Designing a minibinder for the B5 domain of phenylalanine-tRNA ligase

The surface this binder covers is a mostly helical face of the B5 domain from the beta subunit of Thermotoga maritima phenylalanine-tRNA ligase. It combines a patch of isoleucine and leucine side chains with acidic and basic residues and stretches of exposed backbone. The binder, 71 residues long, lays its second and third helices across it.

Target sequence: IEPKKVMLRKARIEKILGTKVEEPGDILRRLEFQVEDRGDSYEVLVPTFRPDVEREIDLIEEIGRIYGYEKVES

Starting binder: MSPAEELIALLERMLREMADDPDMQEFVQAILRRVLRERRAGRLRSARARRELAAYRRFLQQLLARYHAAQ

This is the structural model for those sequences.
């Protein structure tokens, strides 16, 4: 059984979230995703315990959730 | 209202006010589904969860404000 693979475009992160997010791949790694930087995109392996994460937009939501918490909490 | 209810209200407002942006519709719907699922499961009641919801709500308010400024 393999983790689901989802491609994540770097430009879409900034477009959706309306701000540049520093090191979004590292945010996902802290949430136990496996992330490989492919240049214009990340190749992301979704942990099998996260069946709710299926699409690129779900990854962007995860990034935005953590980014927002860290920015407001500081 | 609880922080979860406040966030849900904001998400519903965003769906109405950003109706012409399919990417934002998809984004906001994903958040709403997650928050409703977590609330049904009882995982949004702790003090930590409430702080995190309030912080996320403030971030999303800024996102909505930027959307309106760009109109």
């Amino acid at each position: 059984i393999e983790p689901k693979k989802v491609m994540l475009r770097k430009a879409r992160i900034e477009k959706i979230l309306g701000t540049k997010v520093e090191e979004p791949g590292d945010i996902l790694r802290r949430l136990e995703f496996q992330v490989e930087d492919r240049g214009d995109s990340y190749e992301v392996l979704v942990p099998t315990f996260r069946p709710d994460v299926e699409r690129e937009i779900d990854l962007i939501e995860e990034i935005g959730r953590i980014y927002g918490y860290e920015k407001v909490e500081s | 209202m609880s922080p979860a209810e406040e966030l849900i209200a904001l998400l519903e407002r965003m769906l109405r006010e950003m109706a012409d942006d399919p990417d934002m519709q998809e984004f906001v719907q994903a958040i709403l589904r997650r928050v409703l699922r977590e609330r049904r499961a009882g995982r949004l009641r702790s003090a930590r969860a409430r702080r995190e919801l309030a912080a996320y709500r403030r971030f999303l308010q800024q996102l909505l404000a930027r959307y309106h400024a760009a109109q």

All structures and binding effects here are computed, and only experiments could confirm them. Each round tests a mutation on the baseline, the best design up to that point.

1. What does F27Y do? Phe27, on binder helix 2, lies against the target's Ile16, Leu17, Ile57, Ile60 and Glu61. Result: The variant ranks higher and becomes the baseline. Tyr27 keeps all these neighbors except Ile60. Its ring still covers the hydrophobic patch, and the hydroxyl may suit the polar edge, though no new contact explains the gain.

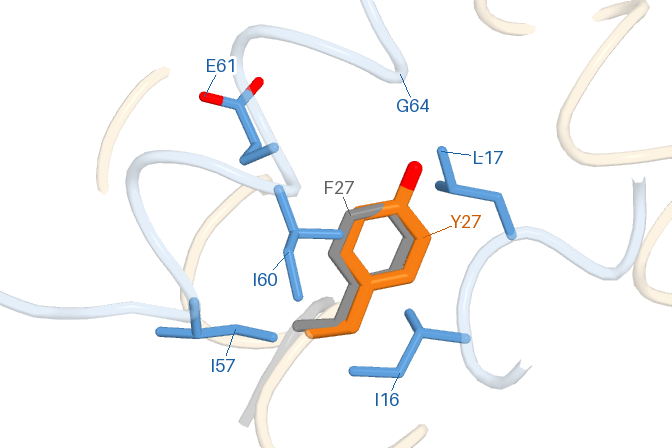
F27Y among target Ile16, Leu17, Ile57, Ile60 and Glu61, with the old side chain gray, the new one orange and target residues blue. These views use one predicted model apiece and draw its polar contacts as dashes; the description keeps to bonds found in a majority of the models.

2. On helix 3, binder Tyr56 rests against target Gly64 and Arg65. Does removing its hydroxyl with Y56F matter? Result: The mutation is predicted to be tolerated, and the baseline stays. Phe56 touches the same residues, so the hydroxyl seems dispensable.

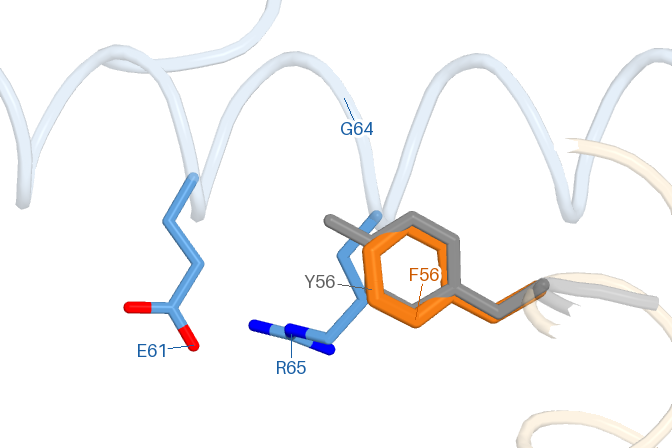
Y56F beside target Glu61, Gly64 and Arg65.

3. Binder Tyr27 contacts target Ile16, Leu17, Ile57 and Glu61. How does Y27K fare there? Result: It ranks far lower, and the complex cannot be modelled with confidence. Lysine could in principle pair with Glu61, but losing the broad ring and placing a charge among hydrophobic side chains probably costs much more.

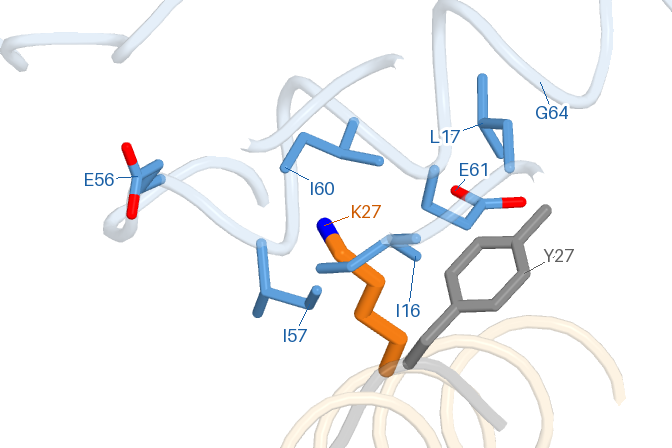
Y27K, overlaid on the baseline pose, near target Ile16, Leu17, Ile57, Ile60 and Glu61.

4. What follows from reversing a charge with R34E? Arg34, on binder helix 2, leans on target Glu61 and forms a salt bridge with it, while lying near the positive Arg65. Result: The variant is predicted to bind far worse. Glu34 loses the bridge and sits close to target Asp52 and Glu62. Attraction to this acidic region has probably turned into repulsion.

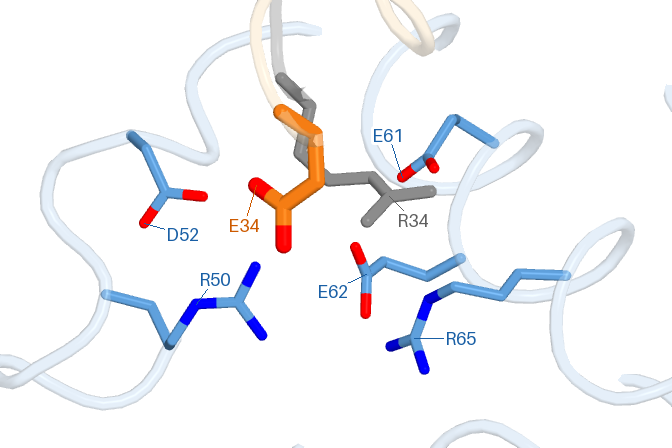
R34E with target Asp52, Glu61, Glu62 and Arg65.

5. Ala55, on binder helix 3, touches target Tyr69 and Val72. What happens with the larger side chain of A55H? Result: The mutation is computed to be unfavorable. His55 keeps both contacts and also reaches target Glu73, so lost contacts are not the explanation. The ring may be too bulky for a spot where a methyl group fits.

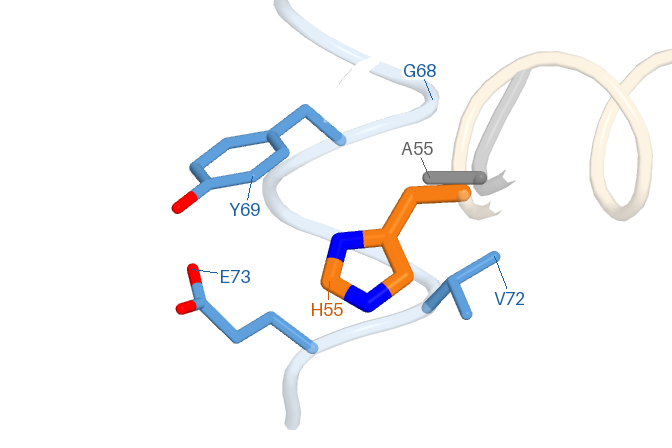
A55H facing target Tyr69, Val72 and Glu73.

6. How does Y56E compare, placing an acid where binder Tyr56 meets target Gly64 and Arg65? Result: It ranks about level with the baseline, which keeps Tyr56. Glu56 only grazes Arg65 and forms no salt bridge. The binder's Ala30 and Arg37 also lose some contact with the target. Apparently the ring at 56 contributes little.

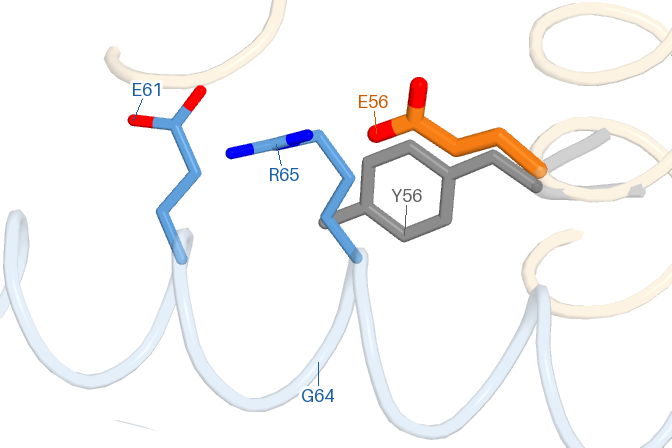
Y56E near target Glu61, Gly64 and Arg65.

7. Binder Arg58, on helix 3, reaches target Val72. What is the effect of shortening it with R58T? Result: Predicted binding is essentially unchanged, and the mutation is not kept. Thr58 has no lasting contact with the target, which suggests that arginine's touch on Val72 is peripheral.

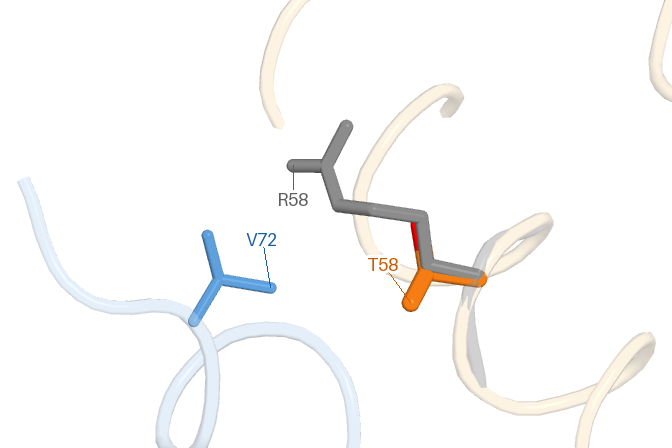
R58T next to target Val72.

8. What about E26Q, which removes a charge but keeps the shape? Glu26, on binder helix 2, forms a salt bridge with target Arg12 and touches Ile57. Result: The mutation is computed to be neutral, so Glu26 stays. Gln26 retains Ile57 but loses the bridge. That pairing may be worth little because water competes for exposed charges, and binder Asp23 also engages Arg12.

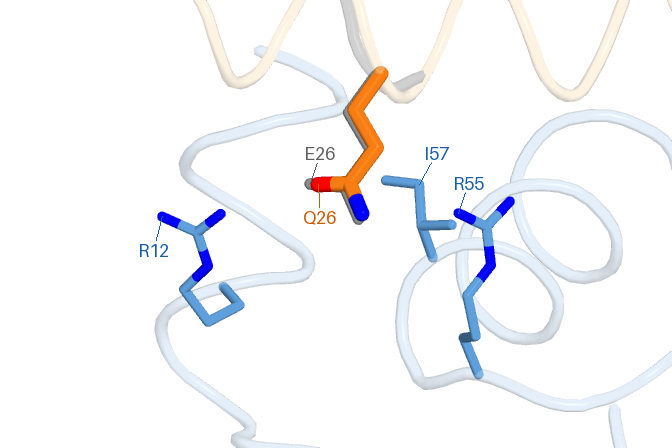
E26Q with target Arg12, Arg55 and Ile57.

9. One turn along helix 2, binder Ala30 sits against target Ile57. What does an aromatic ring do here, in A30Y? Result: The mutation is predicted to be severely damaging. No reliable bound arrangement emerges, so the new contacts are unknown. A plausible reading is that the helix runs too close to the target to admit tyrosine.

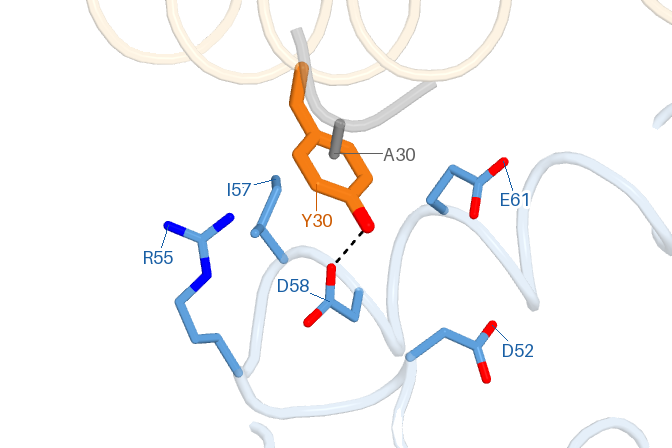
A30Y near target Asp52, Arg55, Ile57, Asp58 and Glu61.

10. How does A55Y perform where binder Ala55 meets target Tyr69 and Val72? Result: It ranks lower. Tyr55 touches Gly68, Lys71 and Val72 but leaves Tyr69. Binder Phe59 loses Gly68 and Ala30 loses Ile57, while new polar contacts from Glu26 and Tyr56 fail to compensate. As with histidine, bulk probably disturbs the way the binder settles.

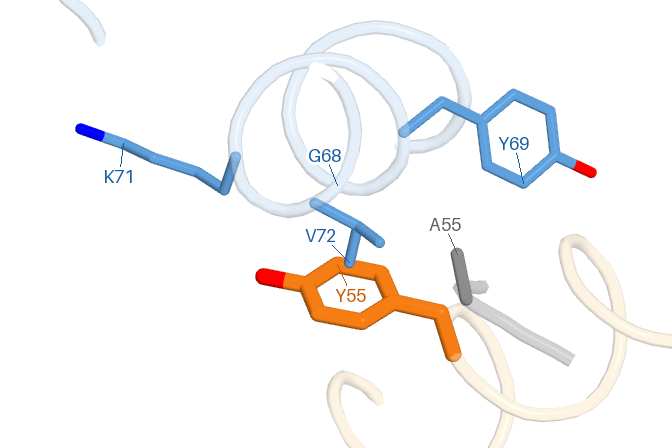
A55Y among target Gly68, Tyr69, Lys71 and Val72.

11. Y56R puts a positive charge in place of the binder ring that touches target Gly64 and Arg65. What comes of it? Result: The ranking hardly moves, and the baseline stands. Arg56 lies along Arg65 despite their like charges, and binder Arg66 loses its hydrogen bond to the backbone of target Gly18. With aromatic, acidic and basic residues all comparable, position 56 looks permissive.

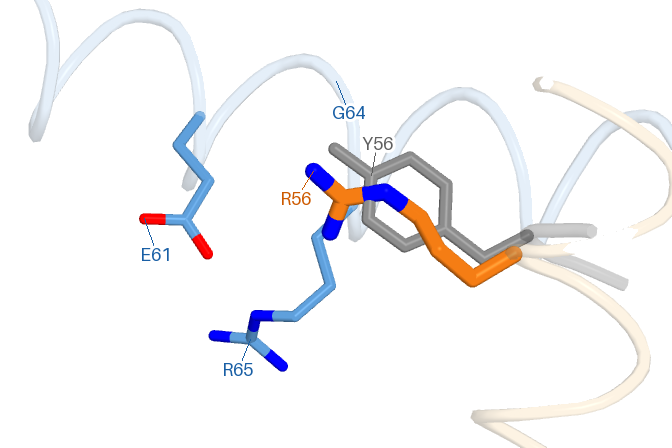
Y56R beside target Glu61, Gly64 and Arg65.

12. Binder Arg51, on helix 3, only brushes target Tyr69. Does R51K make a difference? Result: The variant is predicted to bind about as well and is not adopted. Lys51 gains a salt bridge with target Glu73, but at the fringe of the interface such a pair probably adds little.

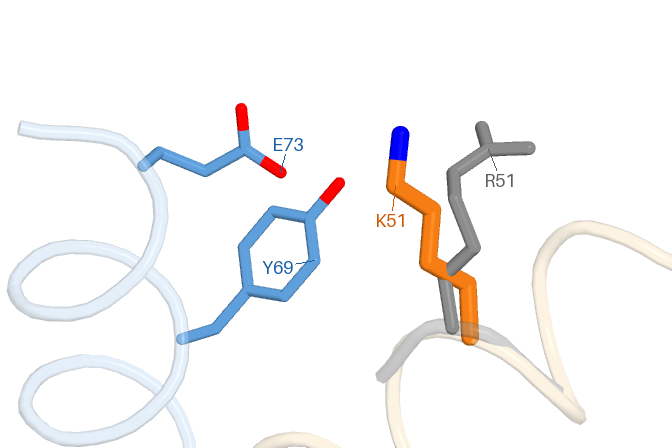
R51K with target Tyr69 and Glu73.

13. What does moving a side-chain branch do in L63I? Leu63, on binder helix 3, nestles against target Leu17. Result: The mutation is predicted to be tolerated, without displacing the baseline. Ile63 makes only faint contact with Leu17, binder Arg66 loses its bond to Gly18, and Arg37 fits less closely against Asp52. A tight fit at 63 seems not to be essential.

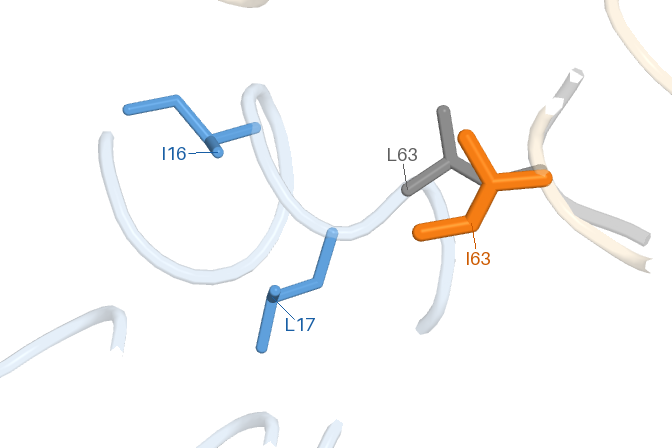
L63I near target Ile16 and Leu17.

14. Methionine is large but flexible. How does A30M fare where binder Ala30 touches target Ile57? Result: It is computed to be strongly unfavorable. Met30 contacts Ile57 and Glu61, and binder Tyr56 gains a hydrogen bond to Glu61. However, Glu26 loses its bridge to target Arg12, and Arg34 and Arg37 lose close packing with Glu61 and Asp52. Changes on both sides of position 30 suggest that the added bulk shifts helix 2.

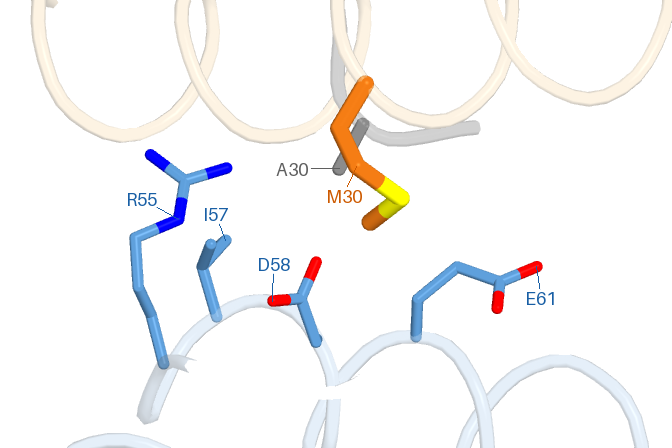
A30M among target Arg55, Ile57, Asp58 and Glu61.

15. And A30D, which puts a short, charged side chain at the same contact with target Ile57? Result: The variant is predicted to bind worse, though the drop is smaller than with tyrosine or methionine. Asp30 gives up Ile57 and lies near the negative target Asp58. Binder Glu26 switches from target Arg12 to Arg55, and Arg34 gains contacts with Asp52 and Asp58. Charge repulsion probably adds to modest crowding.

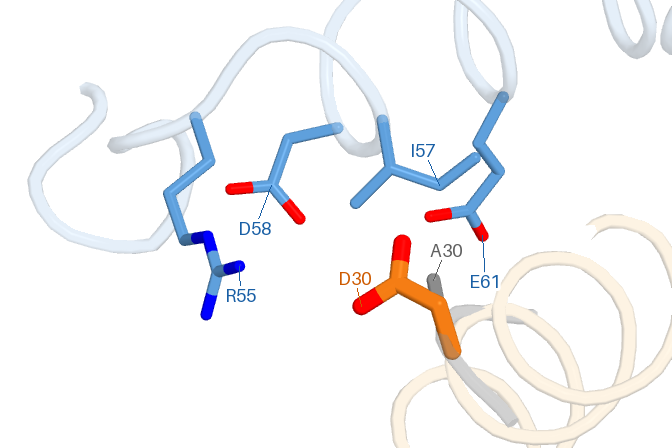
A30D with target Arg55, Ile57, Asp58 and Glu61.

16. Arg37, on binder helix 2, lies against target Asp52 and forms a salt bridge with it. What does the uncharged R37M do? Result: It ranks about the same, and Arg37 is retained. Met37 still touches Asp52, while binder Arg34 picks up a bridge to target Asp58, which may offset the lost one.

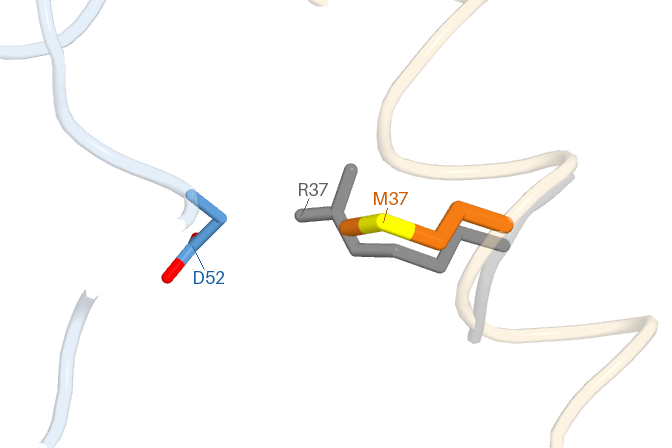
R37M beside target Asp52.

17. Phe59, on binder helix 3, contacts target Leu17, Tyr67 and Gly68. What happens when F59E trades this ring for an acid? Result: The mutation is predicted to be advantageous and joins Tyr27 in the baseline. Glu59 leaves Leu17, keeps Tyr67 and Gly68, and forms a salt bridge with target Lys71. Binder Arg34 also bridges to Asp58, while Arg37 loosens against Asp52. Glutamate probably suits this spot because its carbons keep some packing while its tip meets the lysine.

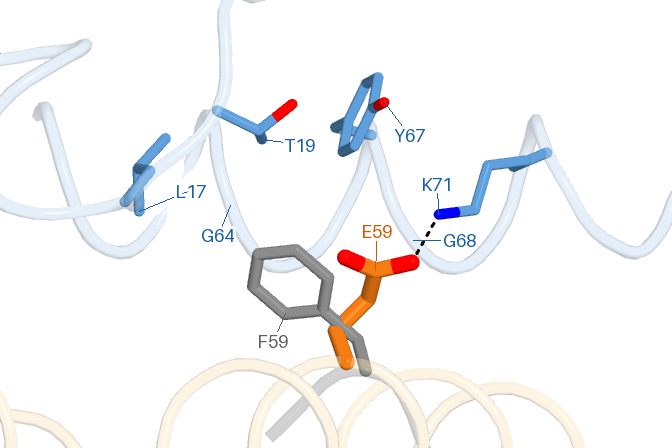
F59E among target Leu17, Tyr67, Gly68 and Lys71.

18. Binder Gln62, one turn along helix 3, makes only glancing contact with target Lys71. What is the effect of Q62R? Result: The variant ranks higher and becomes the baseline. Arg62 hydrogen-bonds to the backbone of target Leu17 and Gly18 and lies against Thr19, while binder Arg66 gives up its own bond to Leu17. Backbone oxygens at a helix end are good partners for arginine, which likely outweighs the like charge of nearby Lys71.

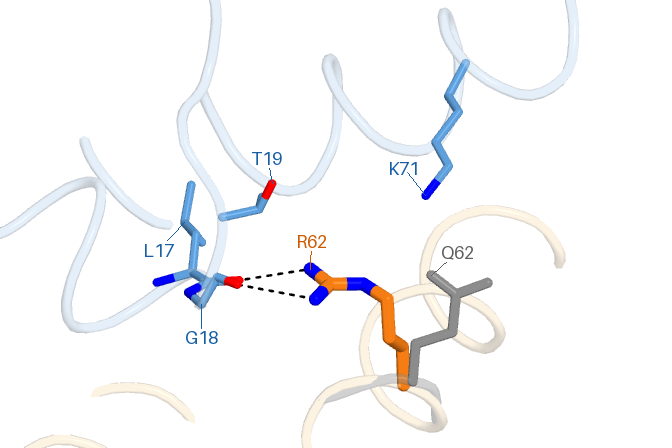
Q62R with target Leu17, Gly18, Thr19 and Lys71.

The best design overall carries F27Y+F59E+Q62R. It ranks far higher than the starting binder, and its interface is predicted with confidence.

Final binder: MSPAEELIALLERMLREMADDPDMQEYVQAILRRVLRERRAGRLRSARARRELAAYRRELQRLLARYHAAQ

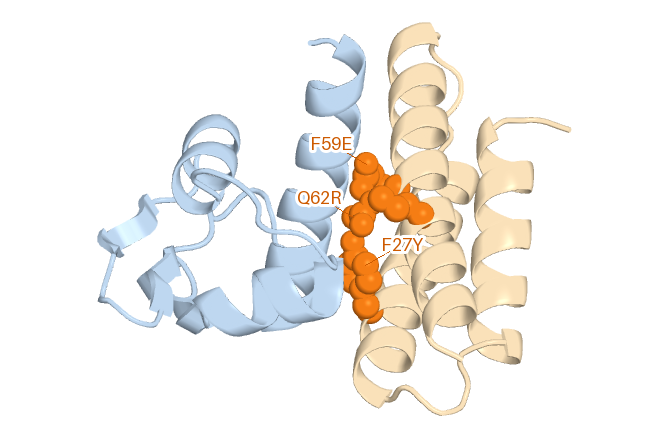
The whole final complex, with the target pale blue, the binder pale orange and side chains that differ from the start as orange spheres.

What, then, does this target want from a binder? On helix 2, the predictions favor an aromatic ring at 27, tyrosine ahead of phenylalanine, covering target Ile16, Leu17 and Ile57. They favor alanine at 30, close against Ile57, and arginine at 34, which in the final model pairs with target Asp52, Asp58 and Glu61. On helix 3, they favor alanine at 55 against target Tyr69 and Val72, glutamate at 59 for Lys71, and arginine at 62 for the backbone of Leu17 and Gly18.

Binder positions 26, 37, 51, 56, 58 and 63 accept the substitutions tried, each tested singly, so a visible contact is not always an important one. The predictions argue against lysine at 27, an acid at 30 or 34, and bulky side chains at 30 or 55, even when that bulk reaches more of the target.